Engineer: The target is a bacterial Cro/Cl family transcriptional regulator.

Target sequence: MKLNLKRIKAERIANGLTQADVAEALKITRSSYALRENGHTNWTIDNLTSFCKLIGLGPNEIGIFFLDNPFERSNKAG

Starting antibody Fv: VH: QVQLQQSGAELVKPGASVKISCKASGYTFDDYAINWVKQRPGKGLEWIGQIVPDFDVINYNGKFKGKATLTADKSSSTAYMQFSSLTSEDSAVYFCARLDDDVVERMDYWGQGTTLTVSS VL: DIQMTQTTSSLSASLGDRVSISCRASQDIGYDLNWYQQKPDGTVKLLIHYASTLQSGVPSRFSGSGFGTDYSLTITNLEQEDIATYFCQQYGRGLRTFGAGTKLEIK

Predicted complex (target, then binder):
């Protein structure tokens, strides 16, 4: 399973959060958050769980951020 | 060569609607948010909001929510900002800008600006 | 919202001079500050990001410094093309906010 970083960024922005806002909630620096959001450093389960809580998702909803989730449901057939 | 090309100046009456375009070229449009900024003479710069073309995700400055509507067309690499119920307070130059937020955040490329004049 | 204060609204200097433009944040924003240049024709260009990092293609006579709440943009060996308004902008807390700008004129 692979983390969908584009979806994470989209959810952050949709919730009106800056990278600094998320970093504060995750108890890391803004730069450290940016490295994770952009794939330079791996997300921990704790970071991802805290992110879900911040945007109002329960722990059983974490699956929307994985590439095996039906991402194609958000795309229209061409 | 990253370039943002905005639509031309608009002269409109109060109460009208207007749609400003921002056509991007020279990069992958889907990968970067387009930010919109308002500039009134002597009033400085105000951030209006942003749209991420991938997923059509939008974030507004609350001051502009309900006034401005952001959209994007990925097939034409064009972002749009539409105003409704215009007043003289909406007369300004409006910019689109590409947001690069890889490690740090910056509006690294700007459109040329679109002058909107709301005149009775 | 974070207020960004540029106390000097306009500044006059001579060619070849060294000038500094100040910017103060109402709360600690670390290094999360950018500088933009707006030419008289209205075009806007990013000069400095992350308080002190020079954008590619920007002349080395431009430099930025600061941390926390106090920042400055310095231009050395001032040239005619440096006539512009300079804006600071923060992204460290909440909404992106800009200073009111400092207009630089050559006398």
């Amino acid at each position: 399973m692979k983390l969908n970083l584009k979806r994470i960024k989209a959810e952050r922005i949709a919730n009106g959060l800056t990278q600094a806002d998320v970093a504060e909630a995750l108890k890391i620096t803004r730069s450290s958050y940016a490295l994770r959001e952009n794939g330079h450093t791996n997300w921990t389960i704790d970071n991802l769980t805290s992110f879900c809580k911040l945007i109002g998702l329960g722990p059983n909803e974490i699956g929307i951020f994985f590439l095996d989730n039906p991402f194609e449901r958000s795309n229209k057939a061409g | 060569q990253v370039q943002l090309q905005q639509s031309g100046a608009e002269l409109v009456k109060p109460g009208a609607s207007v749609k400003i375009s921002c056509k991007a070229s020279g990069y992958t449009f889907d990968d970067y948010a387009i930010n919109w900024v308002k500039q009134r003479p002597g009033k400085g710069l105000e951030w209006i909001g942003q749209i991420v073309p991938d997923f059509d995700v939008i974030n507004y400055n609350g001051k502009f929510k309900g006034k401005a509507t952001l959209t994007a067309d990925k097939s034409s690499s064009t972002a749009y900002m539409q105003f409704s119920s215009l007043t003289s307070e909406d007369s300004a130059v409006y910019f689109c800008a590409r947001l690069d937020d890889d490690v740090v955040e910056r509006m690294d490329y700007w459109g040329q600006g679109t002058t909107l004049t709301v005149s009775s | 919202d974070i207020q960004m204060t540029q106390t000097t609204s306009s500044l006059s200097a001579s060619l070849g001079d060294r000038v500094s433009i100040s910017c103060r944040a109402s709360q600690d924003i670390g290094y999360d500050l950018n500088w933009y240049q707006q030419k008289p024709d209205g075009t806007v260009k990013l000069l400095i990001h992350y308080a002190s990092t020079l954008q590619s293609g920007v002349p080395s006579r431009f430099s930025g410094s600061g941390f926390g709440t106090d920042y400055s943009l310095t231009i050395t060996n001032l040239e005619q093309e440096d006539i512009a308004t300079y804006f600071c902008q923060q992204y460290g807390r909440g909404l992106r906010t800009f200073g009111a700008g400092t207009k630089l004129e050559i006398k």

Analyst: Every structure here is predicted, and every binding outcome comes from scoring those structures rather than from measurement.

Engineer: Numbering each chain sequentially, what do heavy V103I and light G92R do?

Analyst: Predicted binding is improved, and both enter the parent sequence. A previously uncertain placement becomes defined: heavy Ile103 in CDR-H3 makes a backbone hydrogen bond to target Arg30, while light Arg92 in CDR-L3 makes one to target Thr18 and rests against Ala20. Either replacement could be responsible.

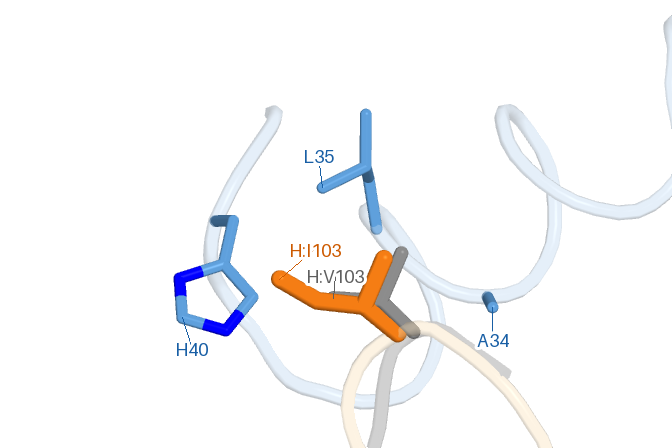
Heavy V103I near target Ala34, Leu35 and His40, with old side chains gray, new ones orange and target residues blue. The close-ups each come from a single predicted structure, whose polar contacts are dashed; the text follows the consensus of the predictions, so the two can differ.

Engineer: What about heavy D101E/I103T?

Analyst: That is inferior by the score, with no reliable placement. In the parent sequence, heavy Asp101 forms salt bridges with target Lys9 and Arg12. Glutamate keeps the charge but reaches farther, and threonine makes heavy 103 smaller and polar; their effects are not separated.

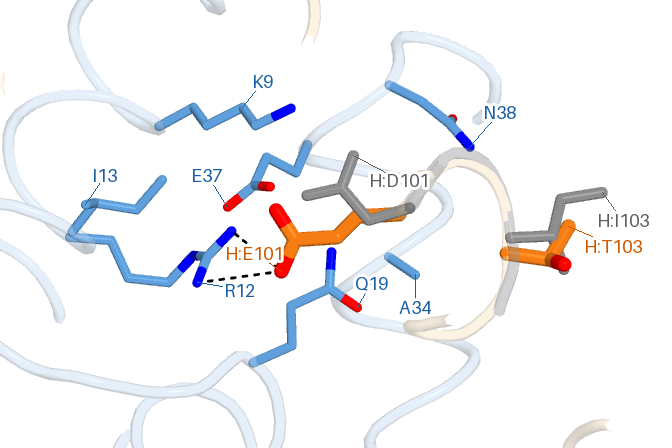
Heavy D101E/I103T with target Lys9, Arg12, Gln19 and Asn38.

Engineer: And heavy F55W/I58R/D102S with light R93N?

Analyst: Predicted binding is sharply reduced, and the pose becomes uncertain. Originally, heavy Phe55 lies against target Lys6, Arg7 and Ala10, heavy Asp102 hydrogen-bonds to target His40, and light Arg93 pairs with target Asp21 and Glu24. Neutral asparagine cannot keep those salt bridges, one possible cause among several.

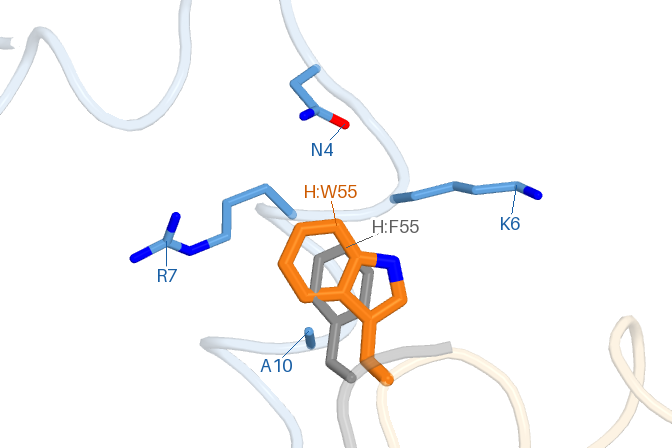
Heavy F55W beside target Asn4, Lys6, Arg7 and Ala10.

Engineer: How does heavy V52F/V57I fare?

Analyst: It is superior by the score, so both carry forward. In CDR-H2, heavy Val52 meets only target Ile13, whereas phenylalanine also covers Lys9 and Ala10. Heavy Ile57 keeps valine's contacts with target Ala10, Ile13 and Ala14. Larger hydrophobic side chains plausibly cover this helical surface better.

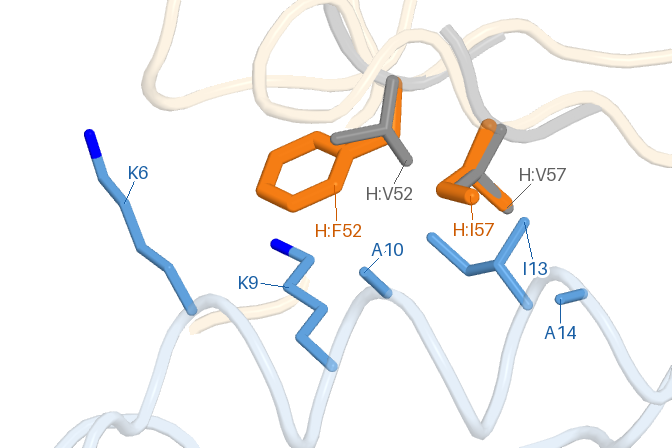
Heavy V52F/V57I with target Lys9, Ala10, Ile13 and Ala14.

Engineer: Suppose we take heavy D102H and light Y91T.

Analyst: Predicted binding is reduced. Heavy His102 keeps the backbone hydrogen bond to target Asn38 and leans against that residue, but loses aspartate's bond to target His40. Light Thr91 gives up tyrosine's faint contact with target Arg30, and light Arg92 leaves target Ala20.

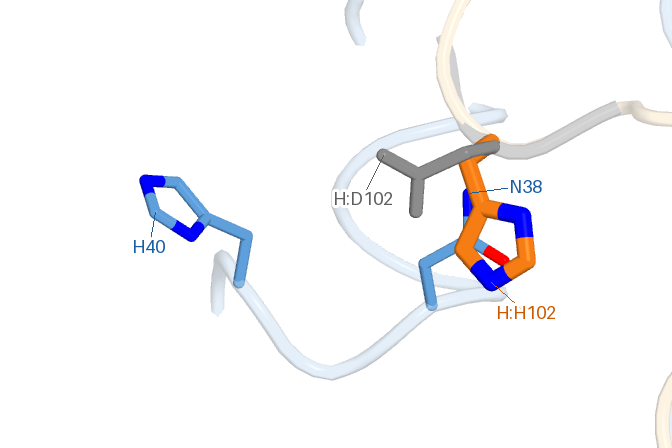
Heavy D102H beside target Asn38 and His40.

Engineer: What happens with heavy V104G and light G94L?

Analyst: The pair is far inferior by the score. Light Leu94 reaches target Gly16, but heavy Gly104 loses valine's packing against target Arg30. The pose shifts, and CDR-H2 loses contacts with target Lys6, Lys9 and Ile13, which may outweigh the gain.

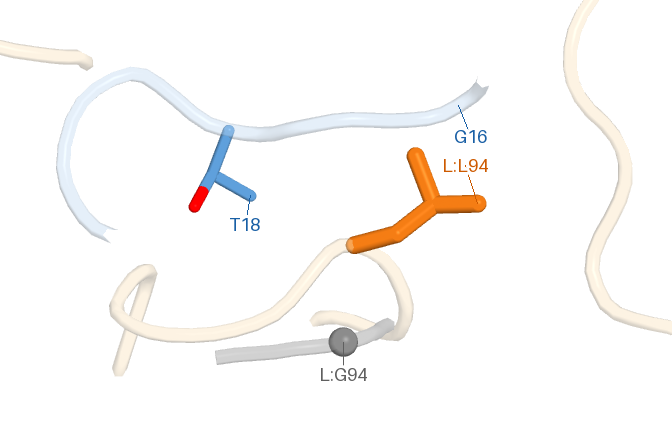
Light G94L near target Gly16 and Thr18.

Engineer: And heavy D101P alone?

Analyst: Predicted binding is greatly reduced, leaving no dependable pose. Proline removes the carboxylate that bridges target Lys9 and Arg12 and constrains the loop backbone. Either effect could unseat CDR-H3.

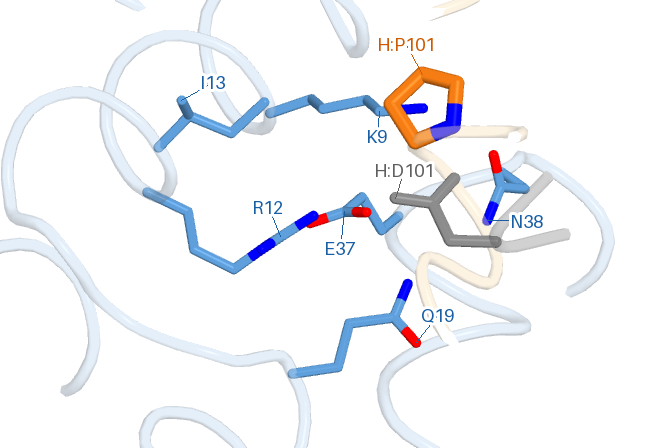
Heavy D101P laid onto the parent sequence's pose, with target Lys9, Arg12 and Gln19.

Engineer: What does heavy A33V/D102H give?

Analyst: Improved predicted binding, and both are kept. Heavy Val33 in CDR-H1 grazes target Lys9 and Ile13, where alanine has no steady contact. Heavy His102 again trades target His40 for closer contact with Asn38, and light Arg92 gains a salt bridge to target Glu24. Given round five, histidine's value seems to depend on its companions.

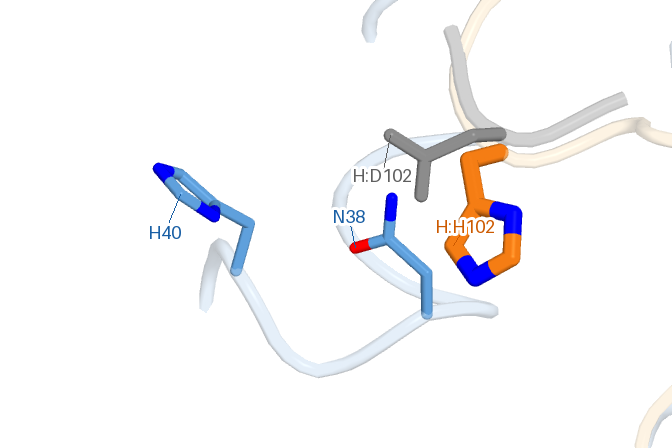
Heavy D102H with target Asn38 and His40.

Engineer: How about heavy N59Q/D101E?

Analyst: Predicted binding is essentially unchanged, so the parent sequence stays. Heavy Gln59 firms up a faint contact with target Gly16, and heavy Glu101 keeps both salt bridges, while light Arg92 loses target Glu24. Either acid appears workable at heavy 101 here, suggesting that round two reflects threonine or the different background.

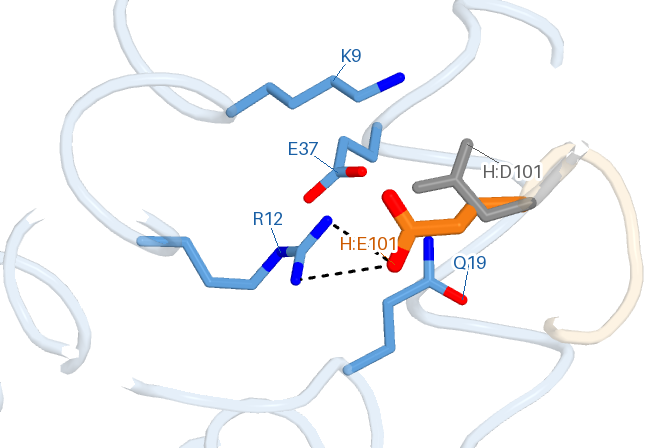
Heavy D101E among target Lys9, Arg12, Gln19 and Glu37.

Engineer: And heavy N59T?

Analyst: By the score it is inferior. Threonine hydrogen-bonds to the backbone of target Ile13, which asparagine only brushes. However, heavy Phe52 loses target Lys6 and light Arg92 loses target Glu24, so the local gain may cost contacts elsewhere.

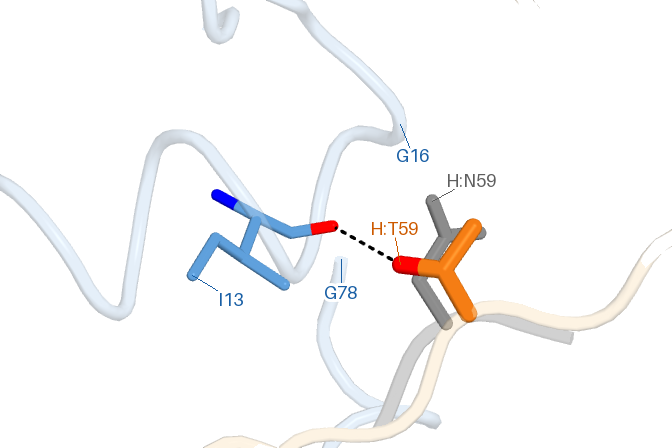
Heavy N59T near target Ile13, Gly16 and Gly78.

Engineer: What comes of heavy Q50L/I103E with light Y91S/R92Q?

Analyst: A large reduction in predicted binding. Heavy Glu103 loses the backbone hydrogen bond to target Arg30, despite its complementary charge. Light Gln92 keeps target Thr18 but loses Ala20 and the Glu24 salt bridge. Heavy 50 and light 91 remain marginal contacts, so the other two replacements are likelier causes.

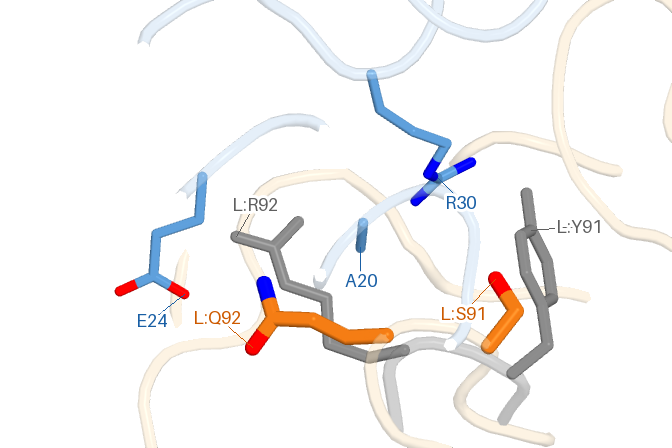
Light Y91S/R92Q with target Ala20, Glu24 and Arg30.

Engineer: Consider heavy F52L/D101P/I103L/V104M.

Analyst: It is much inferior by the score, and cannot be placed reliably. The replacements alter residues contacting target Lys9, Arg12, Ile13 and Arg30. Proline alone has a similar effect in round seven, so this says little about the other three.

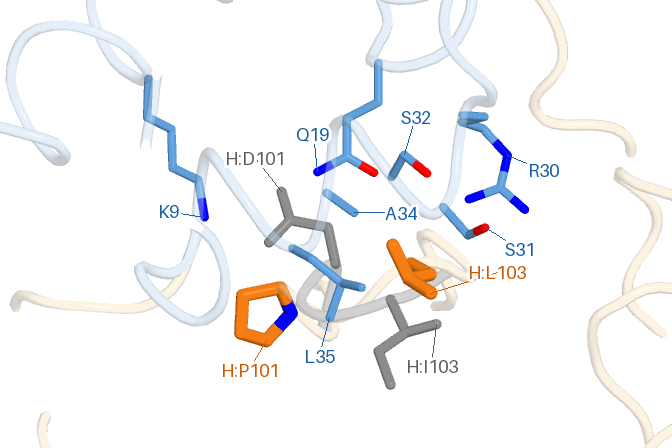
Heavy D101P/I103L laid onto the parent sequence's pose, with target Lys9, Gln19, Arg30 and Ala34.

Engineer: And heavy Y32E/H102G with light R92Y/R96Y?

Analyst: Predicted binding is heavily reduced. Heavy Gly102 loses its grip on target Asn38, and light Tyr92 keeps target Ala20 but loses Thr18 and Glu24. Light Tyr96 removes a positive charge near target Arg12, and heavy Glu32 skims target Lys9, apparently too little to compensate.

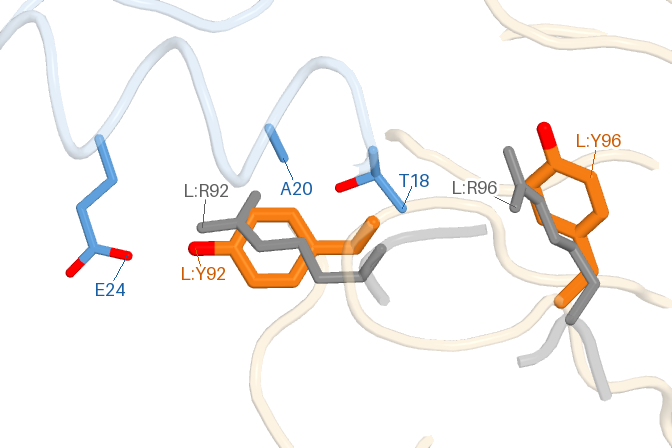
Light R92Y/R96Y with target Thr18, Ala20 and Glu24.

Engineer: What does light Y50D do?

Analyst: It is superior by the score and joins the parent sequence. In CDR-L2, tyrosine only grazes target Arg30, whereas aspartate forms a salt bridge with it. As this is a lone replacement, charge pairing is a likely explanation.

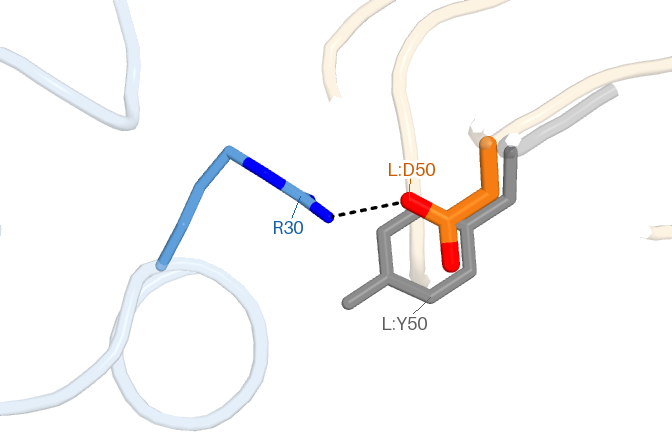
Light Y50D beside target Arg30.

Engineer: What about heavy D54E/V104G with light Y91T/G94L?

Analyst: Predicted binding is improved, and all four carry forward. Heavy Glu54 loses the salt bridge to target Lys6, while heavy Gly104 and light Thr91 give up packing against target Arg30. In exchange, light Leu94 meets target Gly16, heavy Phe55 and Ile57 reach target Phe71, and heavy Asp31 makes a backbone hydrogen bond to target Lys9. Three of these replacements appear in inferior rounds earlier, so context seems to matter; the contacts do not fully explain the reversal.

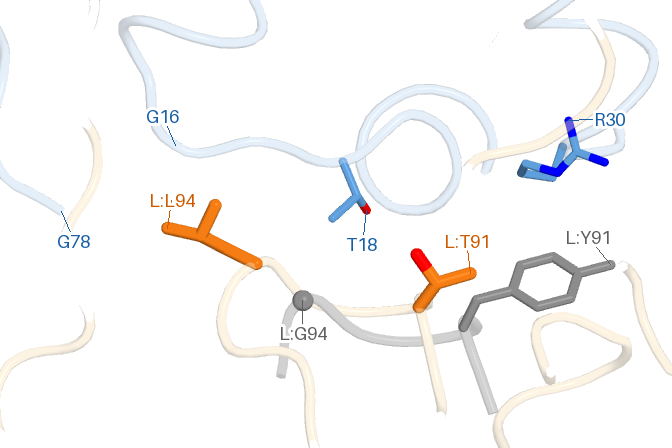
Light Y91T/G94L with target Gly16, Thr18, Arg30 and Gly78.

Engineer: And heavy F52L/D101P?

Analyst: The score rates it far inferior. Heavy Leu52 only brushes target Lys9 and Ile13, which phenylalanine covers. Heavy Pro101 contacts both, but forfeits the salt bridges to target Lys9 and Arg12, and heavy His102 loses its bond to target Asn38. Packing apparently cannot substitute for charge here.

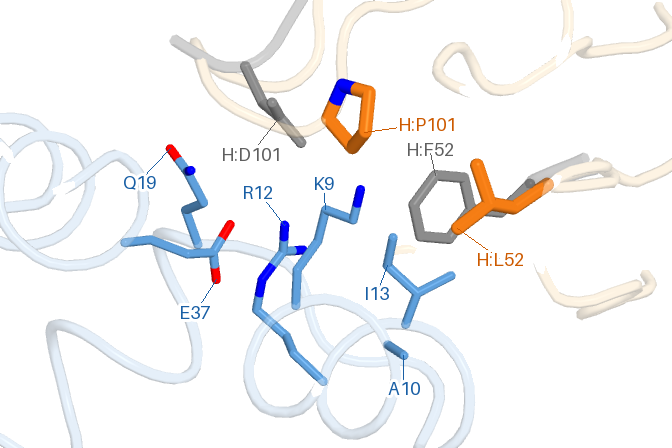
Heavy F52L/D101P with target Lys9, Arg12, Ile13 and Gln19.

Engineer: Which design is best overall?

Analyst: The one from round fifteen, which has a confident predicted interface and is far superior to the start by the score: VH: QVQLQQSGAELVKPGASVKISCKASGYTFDDYVINWVKQRPGKGLEWIGQIFPEFDIINYNGKFKGKATLTADKSSSTAYMQFSSLTSEDSAVYFCARLDDHIGERMDYWGQGTTLTVSS VL: DIQMTQTTSSLSASLGDRVSISCRASQDIGYDLNWYQQKPDGTVKLLIHDASTLQSGVPSRFSGSGFGTDYSLTITNLEQEDIATYFCQQTRRLLRTFGAGTKLEIK

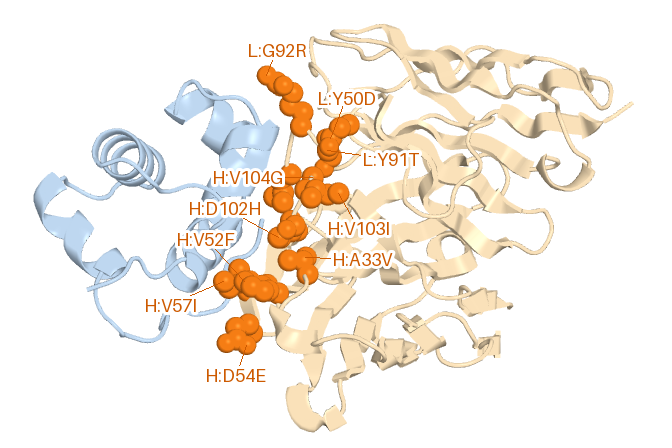
The whole final complex, target pale blue and binder pale orange, with side chains that differ from the start as orange spheres.

Engineer: What does this target want from a binder?

Analyst: The predictions favor complementary charges around a hydrophobic patch. Acids at heavy 101 and 105 meet target Arg12, with heavy 101 also bridging Lys9. Aspartates at light 32 and 50 pair with target Arg30, and light Arg93 pairs with target Asp21 and Glu24. Bulky hydrophobic residues at heavy 52, 55 and 57 cover target Ala10, Ile13, Ala14 and Phe71. Heavy His102, heavy Ile103 and light Arg92 add backbone hydrogen bonds to target Asn38, Arg30 and Thr18, respectively.

The predictions most clearly disfavor proline at heavy 101. Replacing heavy Phe52, heavy Ile103, light Arg92 or light Arg93 also looks risky, though that evidence comes only from combined replacements.